# A nanobody against bacterial 4a-hydroxytetrahydrobiopterin dehydratase

Target, 4a-hydroxytetrahydrobiopterin dehydratase: MTIPEHWTETDHLLTREFTFANFVEAVEFVNNILPLAERAQHHPDIDIYGYKHVRVKLTTHDAGHTVTEKDTALAAEINHLLR

Starting binder, a 126-residue nanobody (VHH): EVQLVESGGGLVQPGGSLRLSCAASGFRVRWAYYIHWVRRAPGKGEELVARILPIIDETYYADSVKGRFTISADISKNTAYLQMNSLRVEDTAVYYCARQRYTPGSGIGIGGVDHWGQGTLVTVSS

Folding the sequences together gives this model.
Amino acid sequence: MTIPEHWTETDHLLTREFTFANFVEAVEFVNNILPLAERAQHHPDIDIYGYKHVRVKLTTHDAGHTVTEKDTALAAEINHLLR
Amino acid sequence: EVQLVESGGGLVQPGGSLRLSCAASGFRVRWAYYIHWVRRAPGKGEELVARILPIIDETYYADSVKGRFTISADISKNTAYLQMNSLRVEDTAVYYCARQRYTPGSGIGIGGVDHWGQGTLVTVSS
Repeated sequence: MTIPEHWTETDHLLTREFTFANFVEAVEFVNNILPLAERAQHHPDIDIYGYKHVRVKLTTHDAGHTVTEKDTALAAEINHLLR
Repeated sequence: EVQLVESGGGLVQPGGSLRLSCAASGFRVRWAYYIHWVRRAPGKGEELVARILPIIDETYYADSVKGRFTISADISKNTAYLQMNSLRVEDTAVYYCARQRYTPGSGIGIGGVDHWGQGTLVTVSS
């Protein structure tokens, strides 16, 4: 199981923070995660804060709140949104 | 600025093929947007022909074109395509590329389109 680029695994959470130019771009990014999460039936915790920052946190609840391949696969798909 | 630029229309005989292209700018086709192909025949309303949600590789086709048309997207070129095979005279129309934000649970339609291309004419005639 490989941690995707720019993500950090700490305390059973896989986390990445993103910074955008403004609130509109931050919200657009969250909207782009929606179909990925729905297809995977696996949903991250998402915080938009400081109007332009997004923190995404992934863990697998039904595996005892630990990081699994469901988390790393979705994180990789989320990274692809930036490319 | 969001732009959609269609190309590939022309005159073709019944039974022939054409491939339409929709070059997108101002957004990524990999993002959470449907890309539609919509056609308008002379004296008729708009018909949603096909749509694709490239981010999850989901497609829809109108019954009138199933088995004959194929919608696709090339992420690296930021372009959507409509491959039209076994063309019929009734396929004659102006074909538009259109964008709509993904909304879970929404029906099939064009009411949510937020950007349109200028269209490309396809004429199917003997």

The site is mostly helical and centers on target N32 and P35. In the starting design, CDR1 reaches from target E28 and N32 to H80 and L81, while CDR2 rests on target P35, L36 and R39. In CDR3, R101 forms a salt bridge with target E28, and Y102 and P104 together cover target L34 and P35.

Numbering is sequential along each chain and follows no antibody scheme. All complexes here are models, and the outcomes are predicted from them rather than measured. Each variant is built on the template, the best design so far.

## CDR1 and the surface around target N32

A32S+I55V changes two binder residues that touch target P35. A32 also lies against target N32 and hydrogen-bonds to it through the backbone, while I55 touches target L36. The pair is predicted to strengthen binding and becomes the template.

Binder S32 keeps the backbone bond and adds a hydrogen bond to the backbone of target N31, and V55 settles on target N32. Nearby, binder R30 leaves target H80 for N32 and E25, R28 pairs with target E25, and W31 moves onto target V24. Either swap, or the rearrangement that follows, could account for the gain.

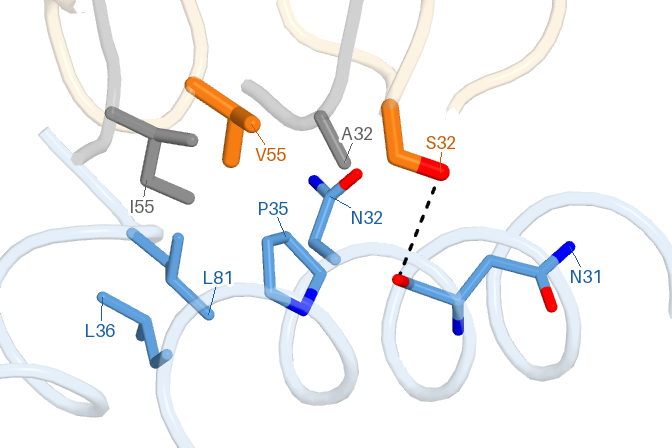
A32S+I55V beside target N31, N32 and P35, with old side chains gray, new ones orange and target residues blue. Throughout, dashed lines are the polar contacts of just the one model drawn; the description keeps to bonds found in a majority of the models.

W31F+S32P replaces the tryptophan lying on target V24 and E28 and the serine bonded to target N31 and N32. This is computed to be strongly unfavorable, and no reliable pose emerges. Proline has neither a hydroxyl nor a backbone NH and restricts loop shape, so it may undo those bonds.

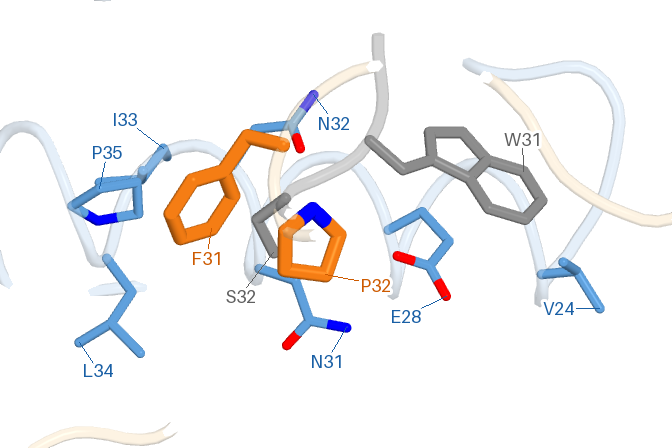
W31F+S32P overlaid on the template's pose, near target V24, E28, N31 and N32.

R30E+W31K changes the same tryptophan along with R30, which has a salt bridge to target E25 and a backbone bond to target N32. Binding is predicted to weaken sharply. The binder's placement becomes uncertain, perhaps because glutamate repels target E25 and lysine cannot replace a broad ring.

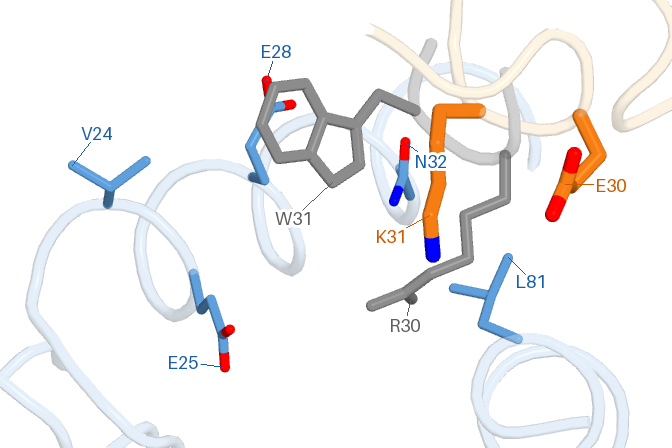
R30E+W31K with target V24, E25, E28 and N32.

R28G+W31H+S32N alters the binder residues that pair with target E25, cover V24 and E28, and bond to N31 and N32, respectively. The variant is predicted to diminish binding greatly and has no dependable pose. Loss of the charge and crowding at binder position 32 are both plausible causes.

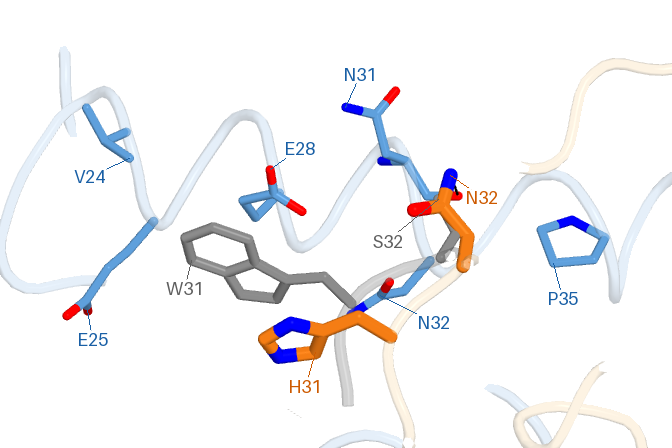
W31H+S32N with target V24, E28, N31 and N32.

## The loops flanking target P35

In R28V+V55L+Y102L, the outgoing R28 pairs with target E25, V55 touches target N32, and Y102 covers target L34 and P35. The combination is computed to be highly unfavorable, leaving the complex poorly defined. Leucine may be a poor substitute for tyrosine's flat ring, but with every CDR changed the cause stays open.

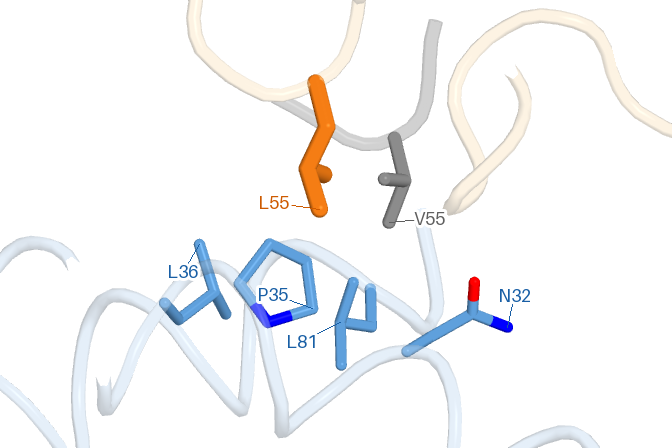
V55L among target N32, P35, L36 and L81.

S32L+V55L+Y102I again changes the residues on target N32, L34 and P35, this time including the serine bonded to target N31. It is predicted to weaken binding severely, and no trustworthy contacts can be read. Leucine may be too large for binder position 32, where the backbone runs close to the target, though the other swaps could also contribute.

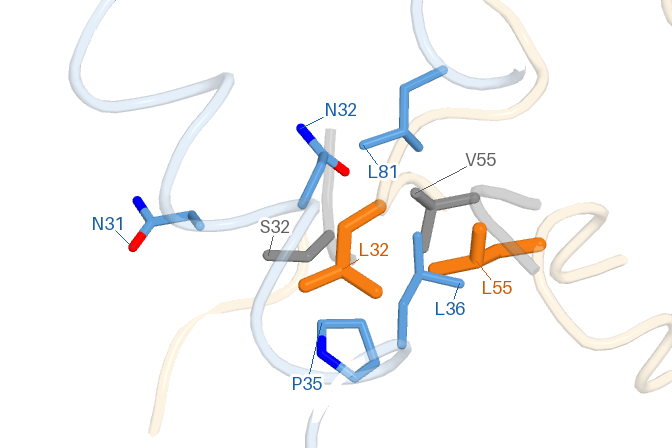
S32L+V55L with target N31, N32, P35 and L36.

W31S+V55I+Q100E removes the ring on target V24 and E28, restores isoleucine beside target N32, and changes a glutamine with no lasting target contact. Predicted binding is essentially unchanged, so the template stays. Binder S31 only grazes target N32, while I55 touches target N32, P35 and L81. Binder R28 trades target E25 for the backbone of R83, and I56 gains a backbone bond to target R39. Binder R30 and P104 lose contact with target N32 and E38, respectively, so gains and losses may cancel.

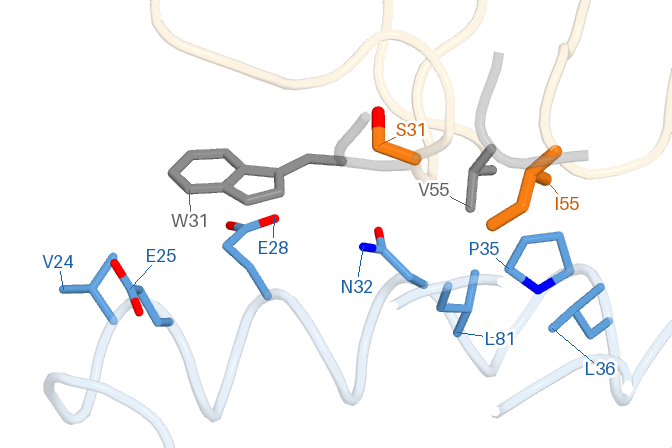
W31S+V55I with target V24, E28, N32, P35 and L81.

V55Y+P104F puts aromatic rings in place of the valine on target N32 and the proline on target L34 and E38. The computed effect is very unfavorable, with no clear binding arrangement. Either ring may be too bulky, and losing proline may also loosen CDR3.

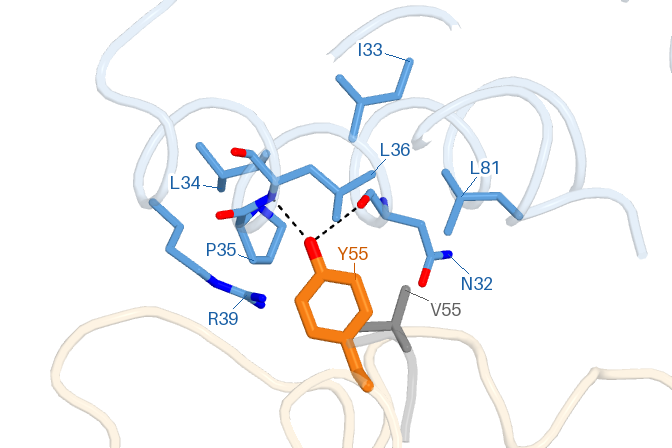
V55Y with target N32, P35, L36 and R39.

## CDR1 between target E25 and the C-terminus

R30N+W31S shortens the arginine that links to target E25 and N32 and the tryptophan on target V24 and E28. These swaps are predicted to boost binding, and both enter the template.

Binder N30 hydrogen-bonds to the backbone of target H80, and R28 moves from target E25 to the backbone of R83. Binder S31 merely brushes target N32, S32 adds a hydrogen bond to that residue, and V55 shifts onto target P35. R28 moves the same way in the earlier W31S variant, suggesting that removing the ring lets CDR1 turn toward the target's C-terminus. That variant brings no predicted gain, so the accompanying residues probably matter too.

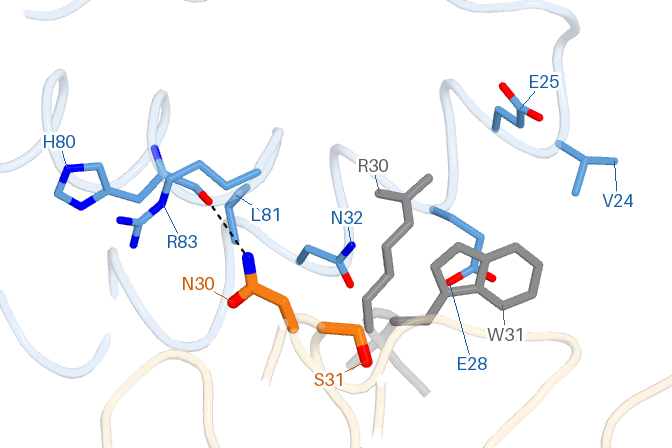
R30N+W31S with target E25, N32, H80 and R83.

Y33K+Y102R makes two tyrosines basic: Y33, in marginal contact with target E28, and Y102, on target L34 and P35. Binding is predicted to diminish steeply, and the model finds no convincing pose. A charged side chain probably suits the nonpolar L34 and P35 patch poorly, although Y33K may share the blame.

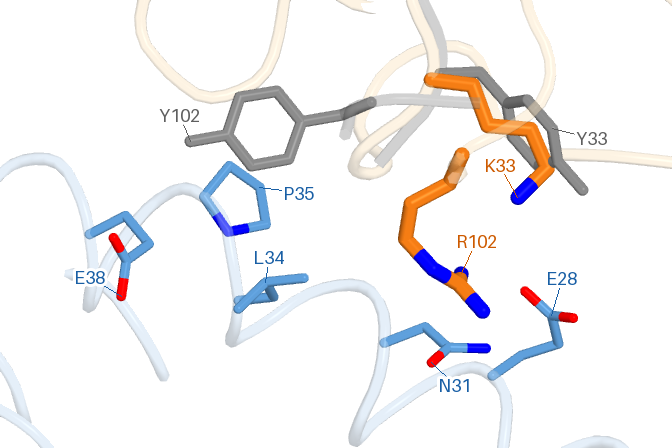
Y33K+Y102R overlaid on the template's pose, near target E28, L34 and P35.

R28Y+S32T replaces the arginine bonded to the backbone of target R83 and the serine that bonds to target N32 and touches P35. The pair is computed to be strongly unfavorable, with the binder's position unresolved. Threonine's extra methyl may crowd a tight spot, and tyrosine may fail to reproduce arginine's bonding.

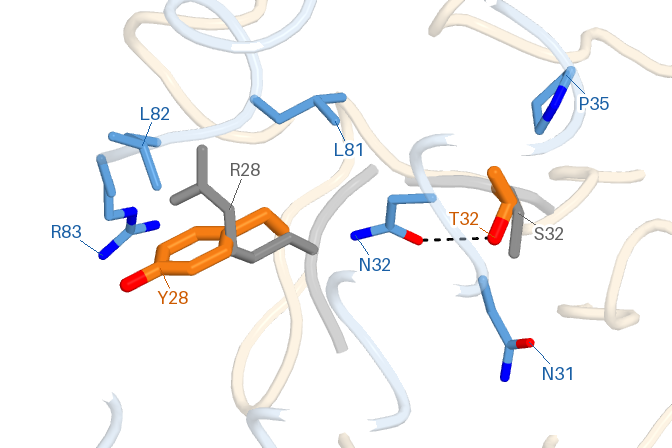
R28Y+S32T with target N32, P35 and R83.

S31F+S32A enlarges the serine that skims target N32 and removes the hydroxyl from its neighbor, which hydrogen-bonds to that residue. This is predicted to weaken binding greatly. Binder F31 lies against target N32, and A32 keeps the backbone bond and the contact with target P35. However, binder R28, N30 and V55 lose their holds on target R83, H80 and L81, respectively. In this template, the ring may push the binder away from the C-terminus.

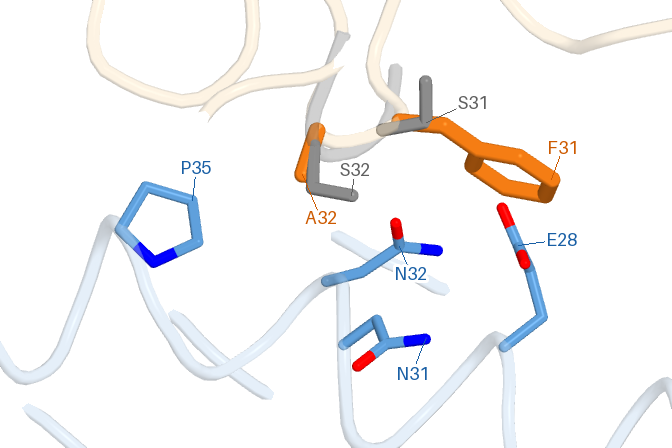
S31F+S32A with target E28, N31, N32 and P35.

S32A+Y33H+G107S removes the same hydroxyl beside target N32, replaces the tyrosine that just reaches target E28, and changes a CDR3 glycine with no steady target partner. The variant is computed to be favorable and becomes the template. Binder A32 retains the backbone bond to target N32 and its contact with P35, while neither H33 nor S107 consistently touches the target. These contacts do not explain the gain. They do suggest that the hydroxyl is dispensable, which points to S31F as the likelier problem in the preceding variant.

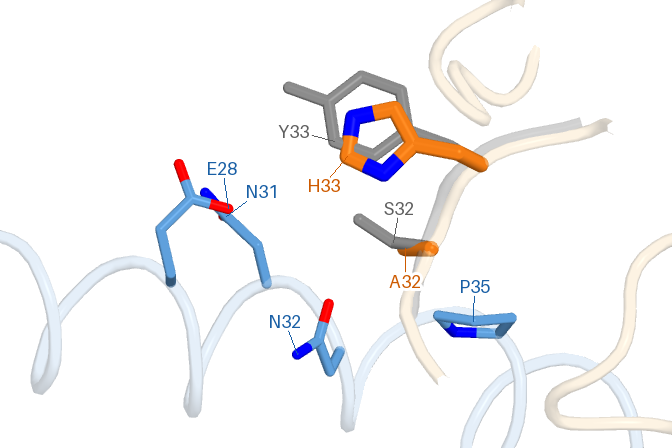
S32A+Y33H with target E28, N31, N32 and P35.

N30R+S31F+V113P changes the asparagine bonded to target H80, the serine grazing target N32, and a CDR3 valine without stable target contact. Predicted binding diminishes drastically, and no credible complex forms. Added bulk in CDR1 could be responsible, as could a proline distorting CDR3.

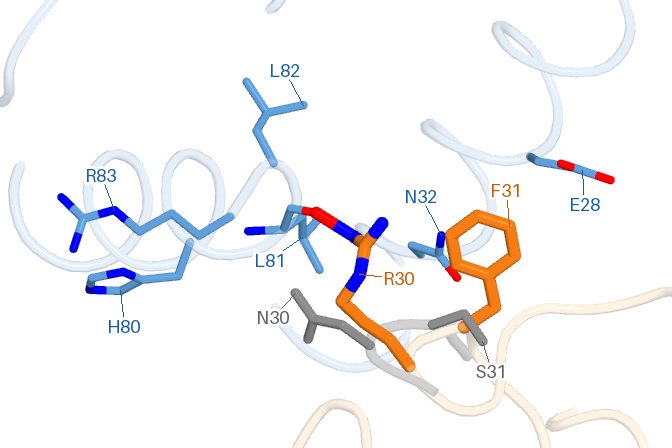
N30R+S31F with target N32, H80, L81 and R83.

N30R+G112A again replaces the asparagine on the backbone of target H80, now with a glycine that has no regular target contact. The result is computed to be unfavorable. Binder R30 bonds to the backbones of target H80 and R83, A112 makes no lasting contact, and V55 loses target L81. The longer side chain may gain its bond at the cost of nonpolar packing, though an effect of G112A on loop shape cannot be excluded.

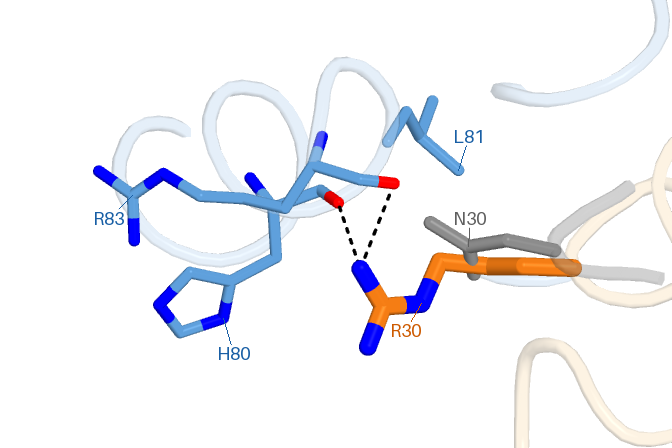
N30R with target H80, L81 and R83.

## CDR2 at target L36 and R39

L53F+I56D changes L53, which lightly touches target P35, and I56, which rests on target P35, L36 and R39 and bonds to R39 through its own backbone. The swaps are predicted to weaken binding severely, leaving no reliable pose. Although aspartate could in principle pair with arginine, this spot seems to need isoleucine's nonpolar surface. Phenylalanine may also crowd it.

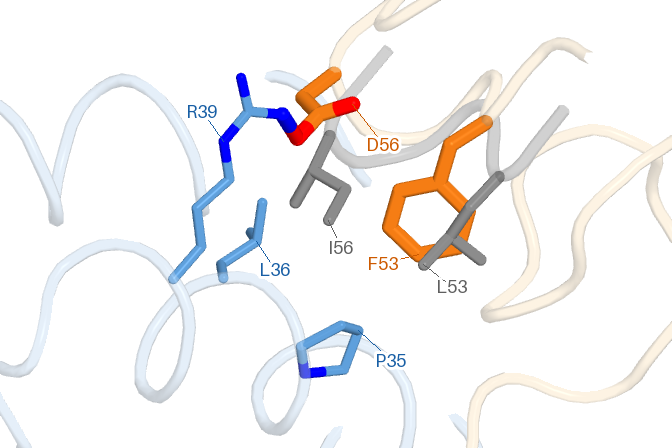
L53F+I56D with target P35, L36 and R39.

L53T+I56R puts a small polar residue and a basic one in place of the same pair over target P35, L36 and R39. It is computed to be highly unfavorable, and the binding geometry is uncertain. Arginine may be repelled by target R39. The failure of both charges fits a need for hydrophobic packing at binder position 56, although position 53 changes each time.

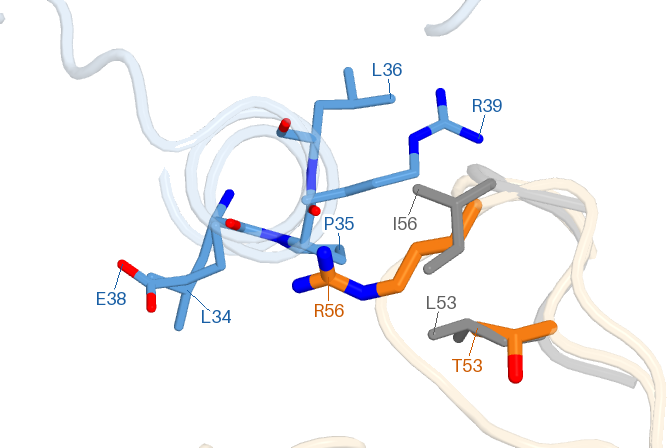
L53T+I56R overlaid on the template's pose, near target P35, L36 and R39.

## CDR1 at target L81 and R83

R28Y+S31E replaces the arginine bonded to the backbones of target L81 and R83 and the serine at the edge of target N32. Binding is predicted to diminish markedly. Binder Y28 leans on target R83 without those hydrogen bonds, E31 contacts target N32, and V55 slips from target L81 to L36. A likely cost is the loss of arginine's guanidinium group, which is well suited to bonding backbone oxygens, though the glutamate may contribute.

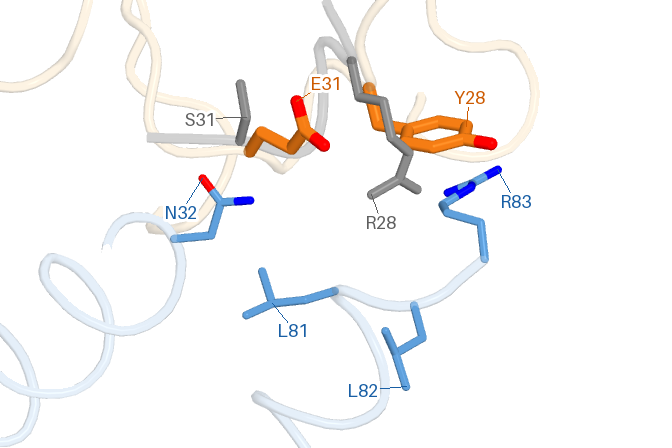
R28Y+S31E with target N32, L81 and R83.

## The whole interface

The best design is the template established by S32A+Y33H+G107S. It differs from the start by R30N+W31S+Y33H+I55V+G107S, with position 32 back at alanine. Together these swaps are predicted to strengthen binding greatly, and the interface is modeled with confidence.

Final sequence: EVQLVESGGGLVQPGGSLRLSCAASGFRVNSAHYIHWVRRAPGKGEELVARILPVIDETYYADSVKGRFTISADISKNTAYLQMNSLRVEDTAVYYCARQRYTPGSSIGIGGVDHWGQGTLVTVSS

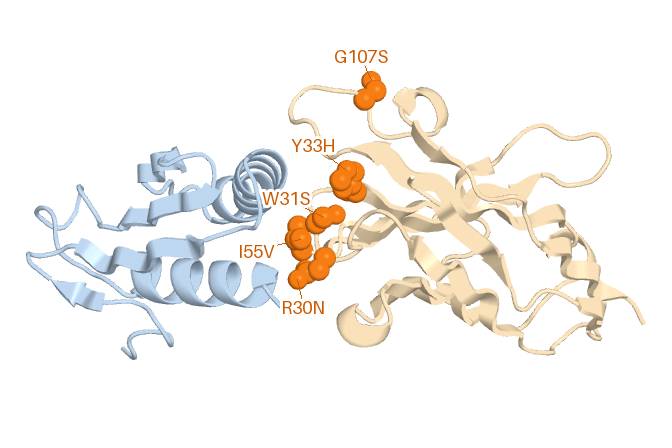
The final complex, with the target pale blue, the binder pale orange and side chains that differ from the start as orange spheres.

The predictions favor a binder that covers target L34, P35, L36 and L81 with closely fitting hydrophobic side chains: valine at 55 (isoleucine also appears tolerated), isoleucine at 56, tyrosine at 102 and proline at 104. Binder position 32 is best kept to alanine or serine, with its backbone bonded to target N32. Around this core, the favored design uses R28 and N30 to hydrogen-bond to the target's C-terminal backbone, with a small serine at 31. Binder R101 retains its salt bridge to target E28, although no variant tests it.

The models disfavor replacing binder R28 or Y102, placing phenylalanine or a charge at 31, using proline or anything larger than serine at 32, putting leucine or tyrosine at 55, and adding a charge at 56. Because every variant combines swaps, these preferences for individual positions remain inferences.